Nanobody variants against a Tha p 1-like allergen

The target was a Tha p 1-like allergen from Grapholitini: MQLSIVLLICTGAHFAYSYDEKYDRIEIENIVANEDIHKAVNDCILGRIDCGPYWDEVRELAAEIAVDRCAHCTERQKVVVSTYISATKSKYPDTWRQIHQMFKKIPQKL

The starting nanobody, numbered sequentially rather than by an antibody scheme, was: QGQLVESGGGLVQPGGSLRLSCADAGDTFSRAIMAWYRQAPGKERELVARIFSSGSTDYADFVKGRFTISRDNAKSTLYLQMNSLKPEDTAMYYCARIDFNVDTPSPGLYWGQGTRVTVSA

Modelled complex:
Amino acid sequence: MQLSIVLLICTGAHFAYSYDEKYDRIEIENIVANEDIHKAVNDCILGRIDCGPYWDEVRELAAEIAVDRCAHCTERQKVVVSTYISATKSKYPDTWRQIHQMFKKIPQKL
Amino acid sequence: QGQLVESGGGLVQPGGSLRLSCADAGDTFSRAIMAWYRQAPGKERELVARIFSSGSTDYADFVKGRFTISRDNAKSTLYLQMNSLKPEDTAMYYCARIDFNVDTPSPGLYWGQGTRVTVSA
């Protein structure tokens, strides 16, 4: 494999590779403003509930984002992540600690 | 959606029991997180209990084994069995439904109008 071929593939993957834009639709501002919804989303992220295919995918994406530090987030997704983290740290610090530790353990599971 | 209807509230003496019901006319009951909340006069609304679609439950600390949440998915009905009632349990009790919808990225939150529980000698 020549370096020039790899650069062409990487260039194409670079501008095409972002997390799916369907996750831009998360109305995070409304979620964190409502205590009941915020807690339900926390329970989903922690794996305490079956939250359906969309939010199960969000939970899996959150683990990937934790590893790559949002390297492939759209600009909207960066806002979603930072807003969720800030609000959860502030309002539910014990819950945030559990979430943070859970994502640190995922790569070490079989 | 005004499709959650609570019933079963009333006046009861301390140490007594009541069973609250919440009928859900919507078609998402079996997939939803169902909950009971209460609001005492002059206080903020607070969670009493949650029951997940799996049947797993979560209770507020003040319940201390006195209340039991349950659901009947065939009847789309949520229950709260309240035993050993105390005057501090006096409140409006609200049914809530939290839906994780496959096609929407935000969970929905829906409330009933409430049923009054009064615990007085």

All structures and effects here were computed, and none was confirmed by experiment.

1. The swaps F52V, D58Y and N101G were together expected to help. In the binder's CDR2, the smaller V52 still rested against target I49, while position 58 had no steady contact before or after. In CDR3, N101 had lacked a stable partner, and G101 only grazed target G52 and P53. Nearby, binder I98 gained contact with target D36, and binder V102 formed a backbone-to-backbone hydrogen bond with target Y54. Glycine may have let the loop settle differently, though its effect was not isolated. All three swaps were carried forward.

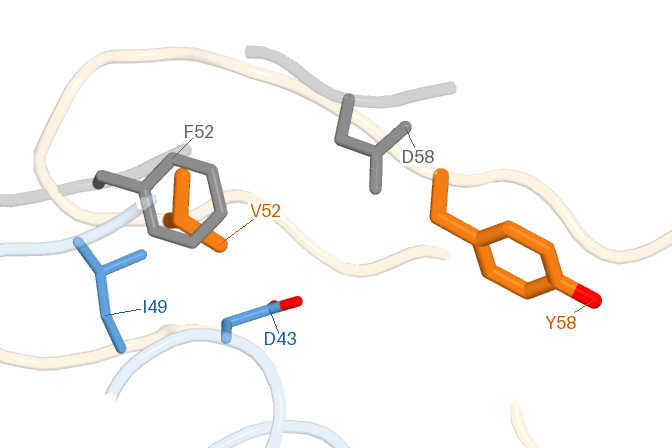
F52V and D58Y with target D43 and I49, showing old side chains in gray, new ones in orange and target residues in blue. Dashes in these pictures mark polar contacts in a single prediction; a bond that most other predictions lack is treated as absent in the text.

2. Adding V102D and S106I in CDR3 was expected to help a great deal. Serine had only brushed target E27 and W55, whereas the larger, nonpolar isoleucine lay against target E27, N30, I31 and I37. Binder D103 gained a salt bridge to target R25, and binder P105 shifted from target I26 and Y54 to E27, forming a backbone hydrogen bond there. D102 kept valine's contacts with target P53 and Y54. Both swaps became part of the best design so far.

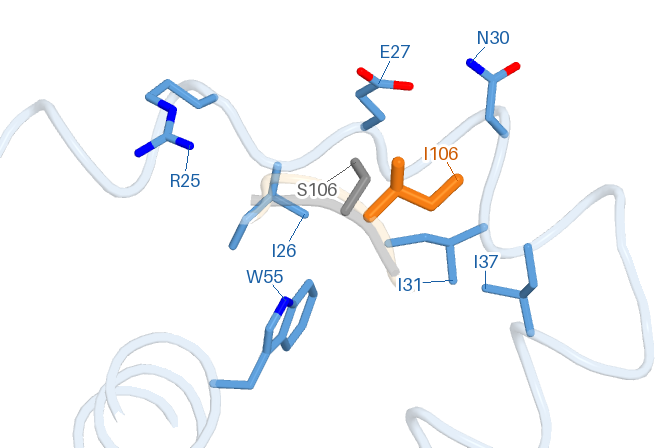
S106I with target R25, I26, E27, N30, I31, I37 and W55.

3. D102I alone was expected to hurt badly. Like aspartate, isoleucine touched target P53 and held the backbone bond to target Y54, so the contacts did not explain the drop. A preference for negative charge at this CDR3 position was one possible reading.

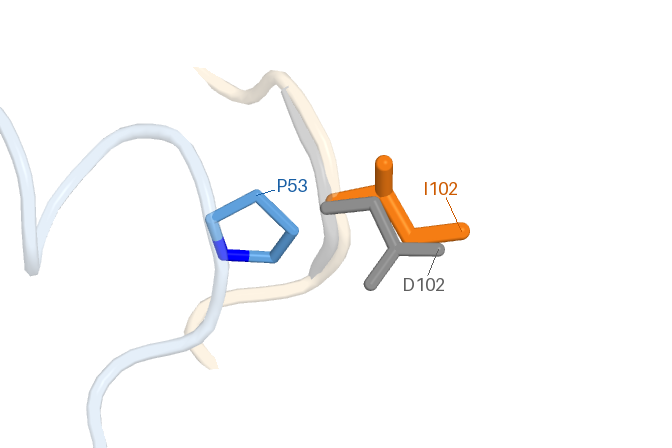
D102I beside target P53.

4. The CDR3 combination I98L, D103E and I106Q was expected to hurt severely. L98 kept target A40 but lost D36. E103, despite its unchanged charge, no longer paired with target R25, and the polar Q106 merely skimmed the patch that isoleucine had covered. Binder P105 also lost its backbone bond to target E27, and binder P107 lost target V41. No single swap could be blamed.

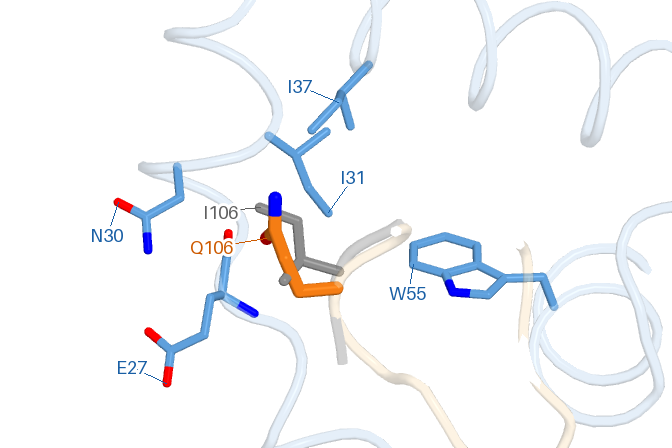
I106Q with target E27, N30, I31, I37 and W55.

5. T104L, I106V and P107I, all in CDR3, were expected to hurt by a wide margin. L104 lacked threonine's backbone hydrogen bond to target W55, the shorter V106 left the patch around target I31 and I37, and I107 kept proline's partners except target V41. The salt bridge to target R25 and the backbone bond to target E27 disappeared too, suggesting that the loop had shifted as a unit.

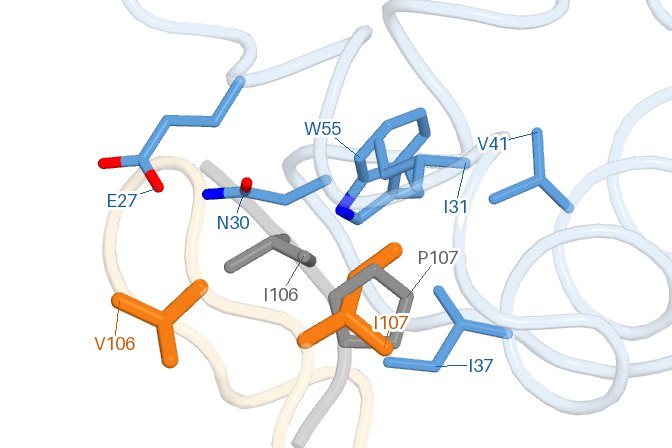
P107I and I106V with target E27, N30, I31, I37, V41 and W55.

6. On its own, T104L was expected to hurt, though less heavily. The backbone bond to target W55 survived this time, but binder D103 again lost its salt bridge to target R25, which may account for the cost. The comparison implied that I106V, P107I or both had added to the damage in variant 5.

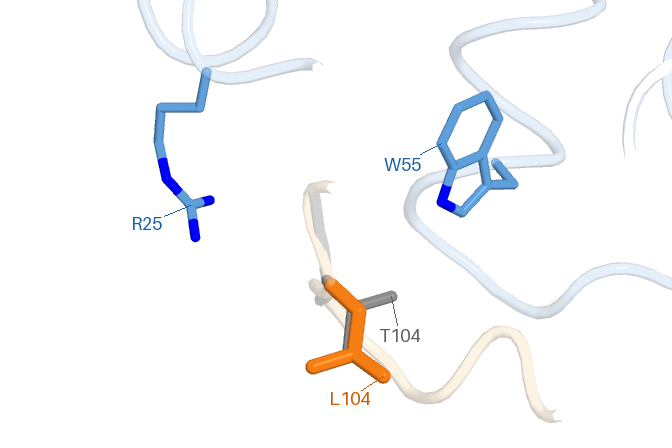
T104L with target R25 and W55.

7. The single swap D102T was expected to hurt sharply. Threonine stayed against target P53 but lost the backbone bond to target Y54. Since isoleucine had kept that bond and also fared poorly, its loss could not be a general explanation. A small polar side chain apparently did not stand in for aspartate.

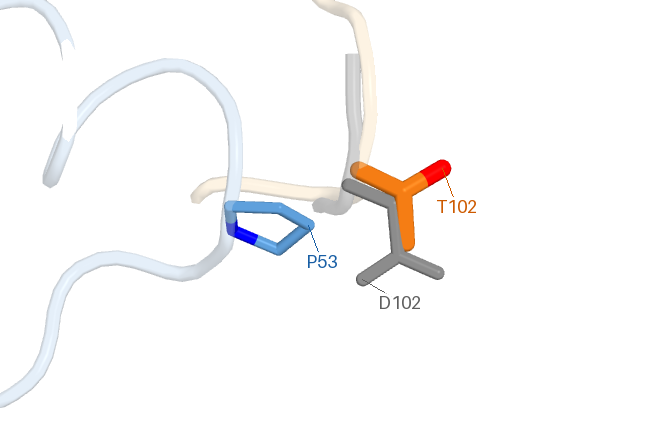
D102T beside target P53.

8. A variant carrying F100W, D102S and L109D was expected to hurt greatly. It could not be placed reliably on the target, so its contacts were unknown. Previously, binder F100 had sat among target A40, V41, C44, I49, C51 and W55, and binder L109 against target I37. Tryptophan may have crowded that pocket, and aspartate would be a poor partner for isoleucine, but losing D102 could also have been enough.

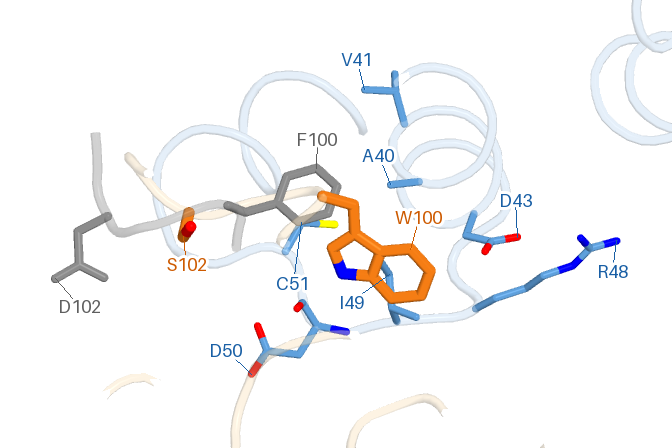
F100W and D102S, overlaid on the earlier design's pose, with target A40, V41, D43, R48, I49, D50 and C51.

9. Together, R50G, D102N and P107A were expected to hurt badly. No dependable arrangement of the complex emerged. Besides replacing D102, the swaps removed the CDR2 arginine that had paired with target D43 and the CDR3 proline ring that had nestled among target I31, I37, V41 and W55. Their separate costs were unknown.

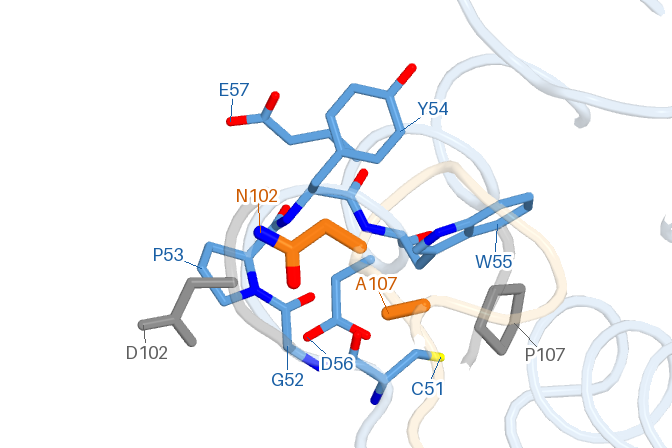
P107A and D102N, overlaid on the earlier design's pose, with target residues C51 through E57.

10. I106W was expected to hurt a great deal. Tryptophan still met target E27, N30 and I31 but missed I37. Binder D103 lost its salt bridge, and binder P105 slid from target E27 back to I26 and Y54. Serine, glutamine and valine at 106 had accompanied the same arrangement, so isoleucine's particular shape seemed to matter more than nonpolar bulk.

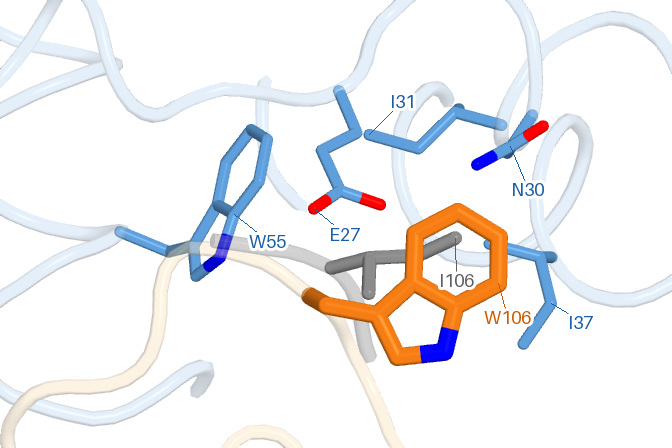
I106W with target E27, N30, I31, I37 and W55.

11. By itself, F100I was expected to hurt severely. Phenylalanine had occupied the largely nonpolar pocket running from target A40 and V41 to C51 and W55, and with isoleucine the binder's position became uncertain. The ring probably anchored CDR3 in a way that a smaller, branched side chain could not.

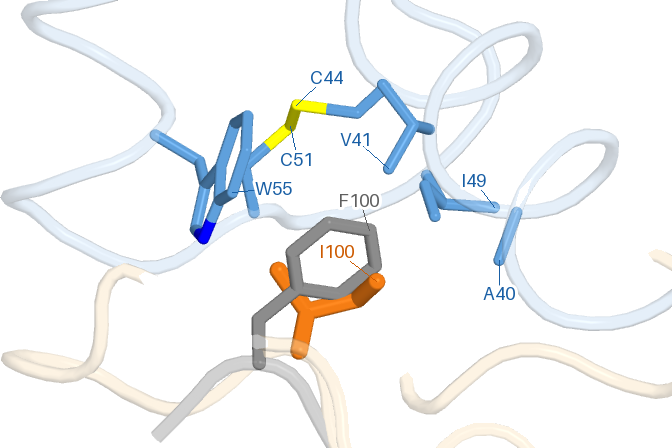
F100I with target A40, V41, C44, I49, C51 and W55.

12. I33N, T104I and L109F were expected to make little difference overall. In CDR1, N33 gave up target A40, kept I49 and hydrogen bonded to the backbone of target D50, while CDR2 gained contacts with target I49 and D50. I104 retained the backbone bond to target W55. F109 met target D36 instead of I37, and binder Y37 and I98 lost their hold on D36. Gains and losses may have cancelled, and the swaps were not kept.

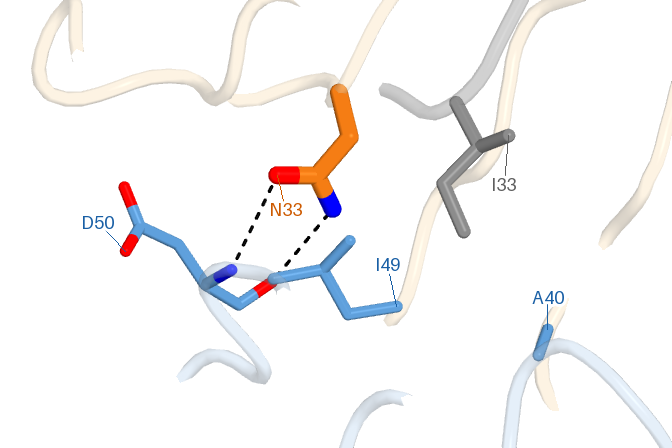
I33N with target A40, I49 and D50.

13. Combining S53A, F100Y and D103L was expected to hurt heavily. The modelled complex was too uncertain to yield contacts. S53 in CDR2 had only grazed target D50, so the likelier causes were a hydroxyl added to the ring in the nonpolar pocket and the removal of the charge facing target R25. Neither was tested alone.

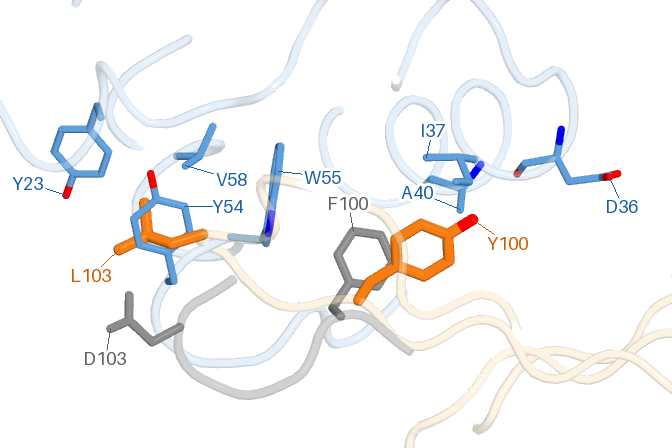
F100Y and D103L, overlaid on the earlier design's pose, with target Y23, D36, I37, A40, Y54, W55 and V58.

14. Y58D, which restored the starting CDR2 residue, was expected to help. Neither side chain touched the target steadily, so the contacts offered no reason. The result suggested that the gain in variant 1 had come from F52V, N101G or both. This became the best design so far.

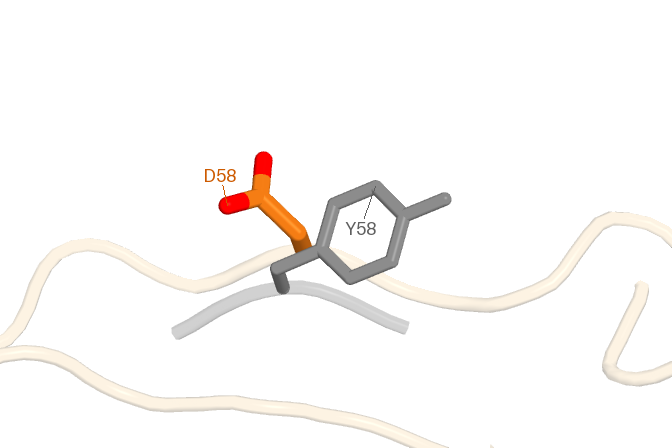
Y58D, with no target residue near enough to be drawn.

15. Pairing R50Q with D102W was expected to hurt greatly. The neutral glutamine reduced the salt bridge with target D43 to a glancing contact. W102 preserved the contacts with target P53 and Y54, and binder I98 picked up target A40. The lost charge pair plausibly mattered, but replacing D102 had already been very costly by itself.

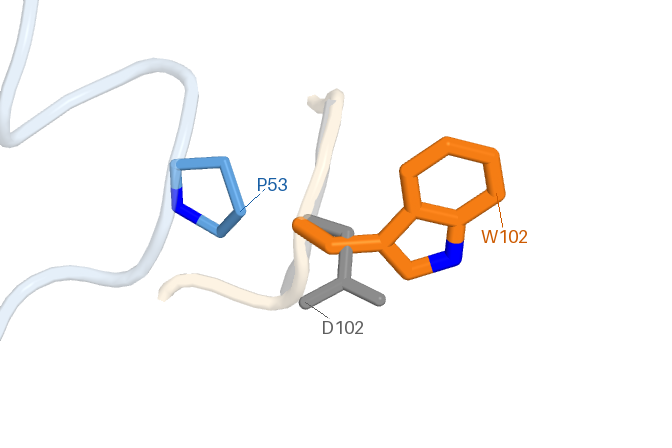
D102W beside target P53.

16. R31S, S53W and D102I were expected to hurt by a large margin. In CDR1, serine lost arginine's contact with target D50, while in CDR2, tryptophan leaned on target I49 and D50, which S53 had only brushed. I102 kept aspartate's contacts, and binder I98 gained target A40. Given variant 3, D102I could have caused the whole drop, leaving the other swaps hard to judge.

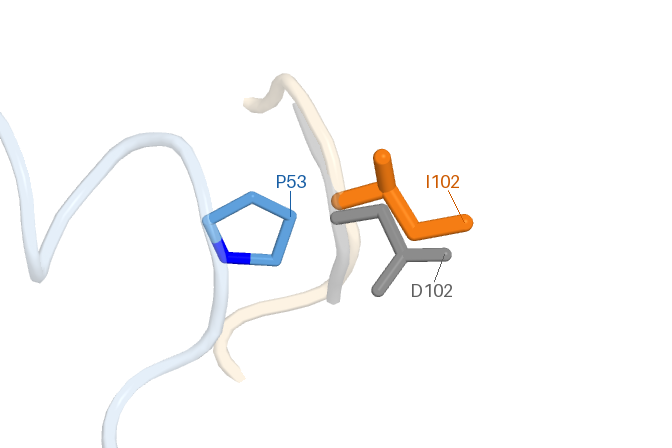
D102I next to target P53.

17. The lone swap D102G was expected to hurt sharply. Glycine held neither target P53 nor Y54, and the neighbouring binder D103 lost its salt bridge to target R25. A new hydrogen bond from binder S54 to the backbone of target R48 did not compensate. Besides removing the charge, placing another glycine after G101 may have loosened the loop.

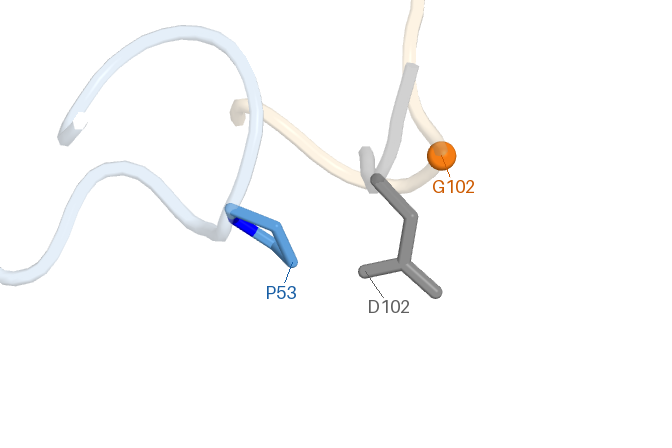
D102G beside target P53.

18. F100V, D102F and D103F were jointly expected to hurt badly. The smaller V100 stayed in the pocket but no longer reached target C44 or I49. F102 spread over target C51, G52 and P53 without the bond to Y54, and F103 met target P53 instead of R25. Backbone bonds to target W55 now came from binder V100 and G101 rather than T104, and binder P105 lost its bond to target E27, all pointing to a rearranged CDR3.

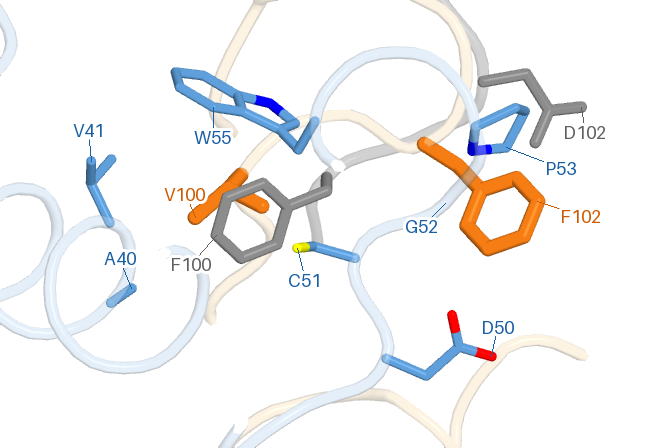
F100V and D102F with target A40, V41, D50, C51, G52, P53 and W55.

The best design overall was variant 14, which differed from the start by F52V, N101G, V102D and S106I. Its interface was confidently modelled and predicted to be far better than the starting one. Its sequence was: QGQLVESGGGLVQPGGSLRLSCADAGDTFSRAIMAWYRQAPGKERELVARIVSSGSTDYADFVKGRFTISRDNAKSTLYLQMNSLKPEDTAMYYCARIDFGDDTPIPGLYWGQGTRVTVSA

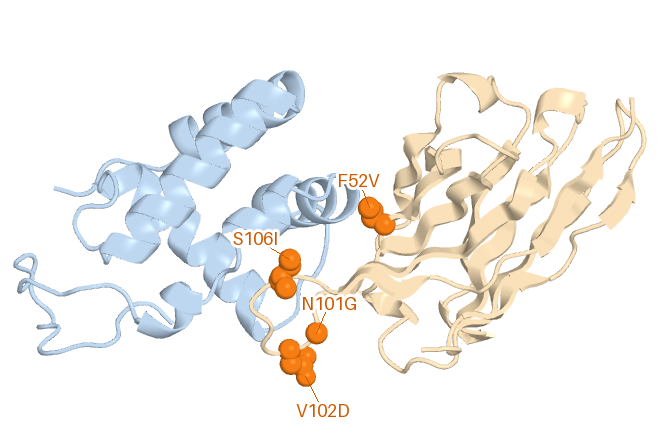
The whole final complex, with the target in pale blue, the binder in pale orange and side chains that differ from the start as orange spheres.

For this target, the predictions favored an interface carried by CDR3, with closely fitting nonpolar side chains. These were phenylalanine at 100 in the pocket lined by target V41, C44, I49 and W55, isoleucine at 106 against target I31 and I37, and, on less direct evidence, proline at 107. They also favored aspartate at 102, for reasons the contacts did not reveal, and a loop shape that let binder D103 pair with target R25 and binder P105 bond to the backbone of target E27. Outside CDR3, binder R50 met target D43, binder Y37 met target D36, and binder I33 and V52 covered target I49, though none was tested alone.

The predictions argued against replacing D102, changing the size or shape of F100 or I106, and placing leucine at 104 or tyrosine at 58. Extra contacts elsewhere did not rescue any variant that gave up F100, D102 or I106.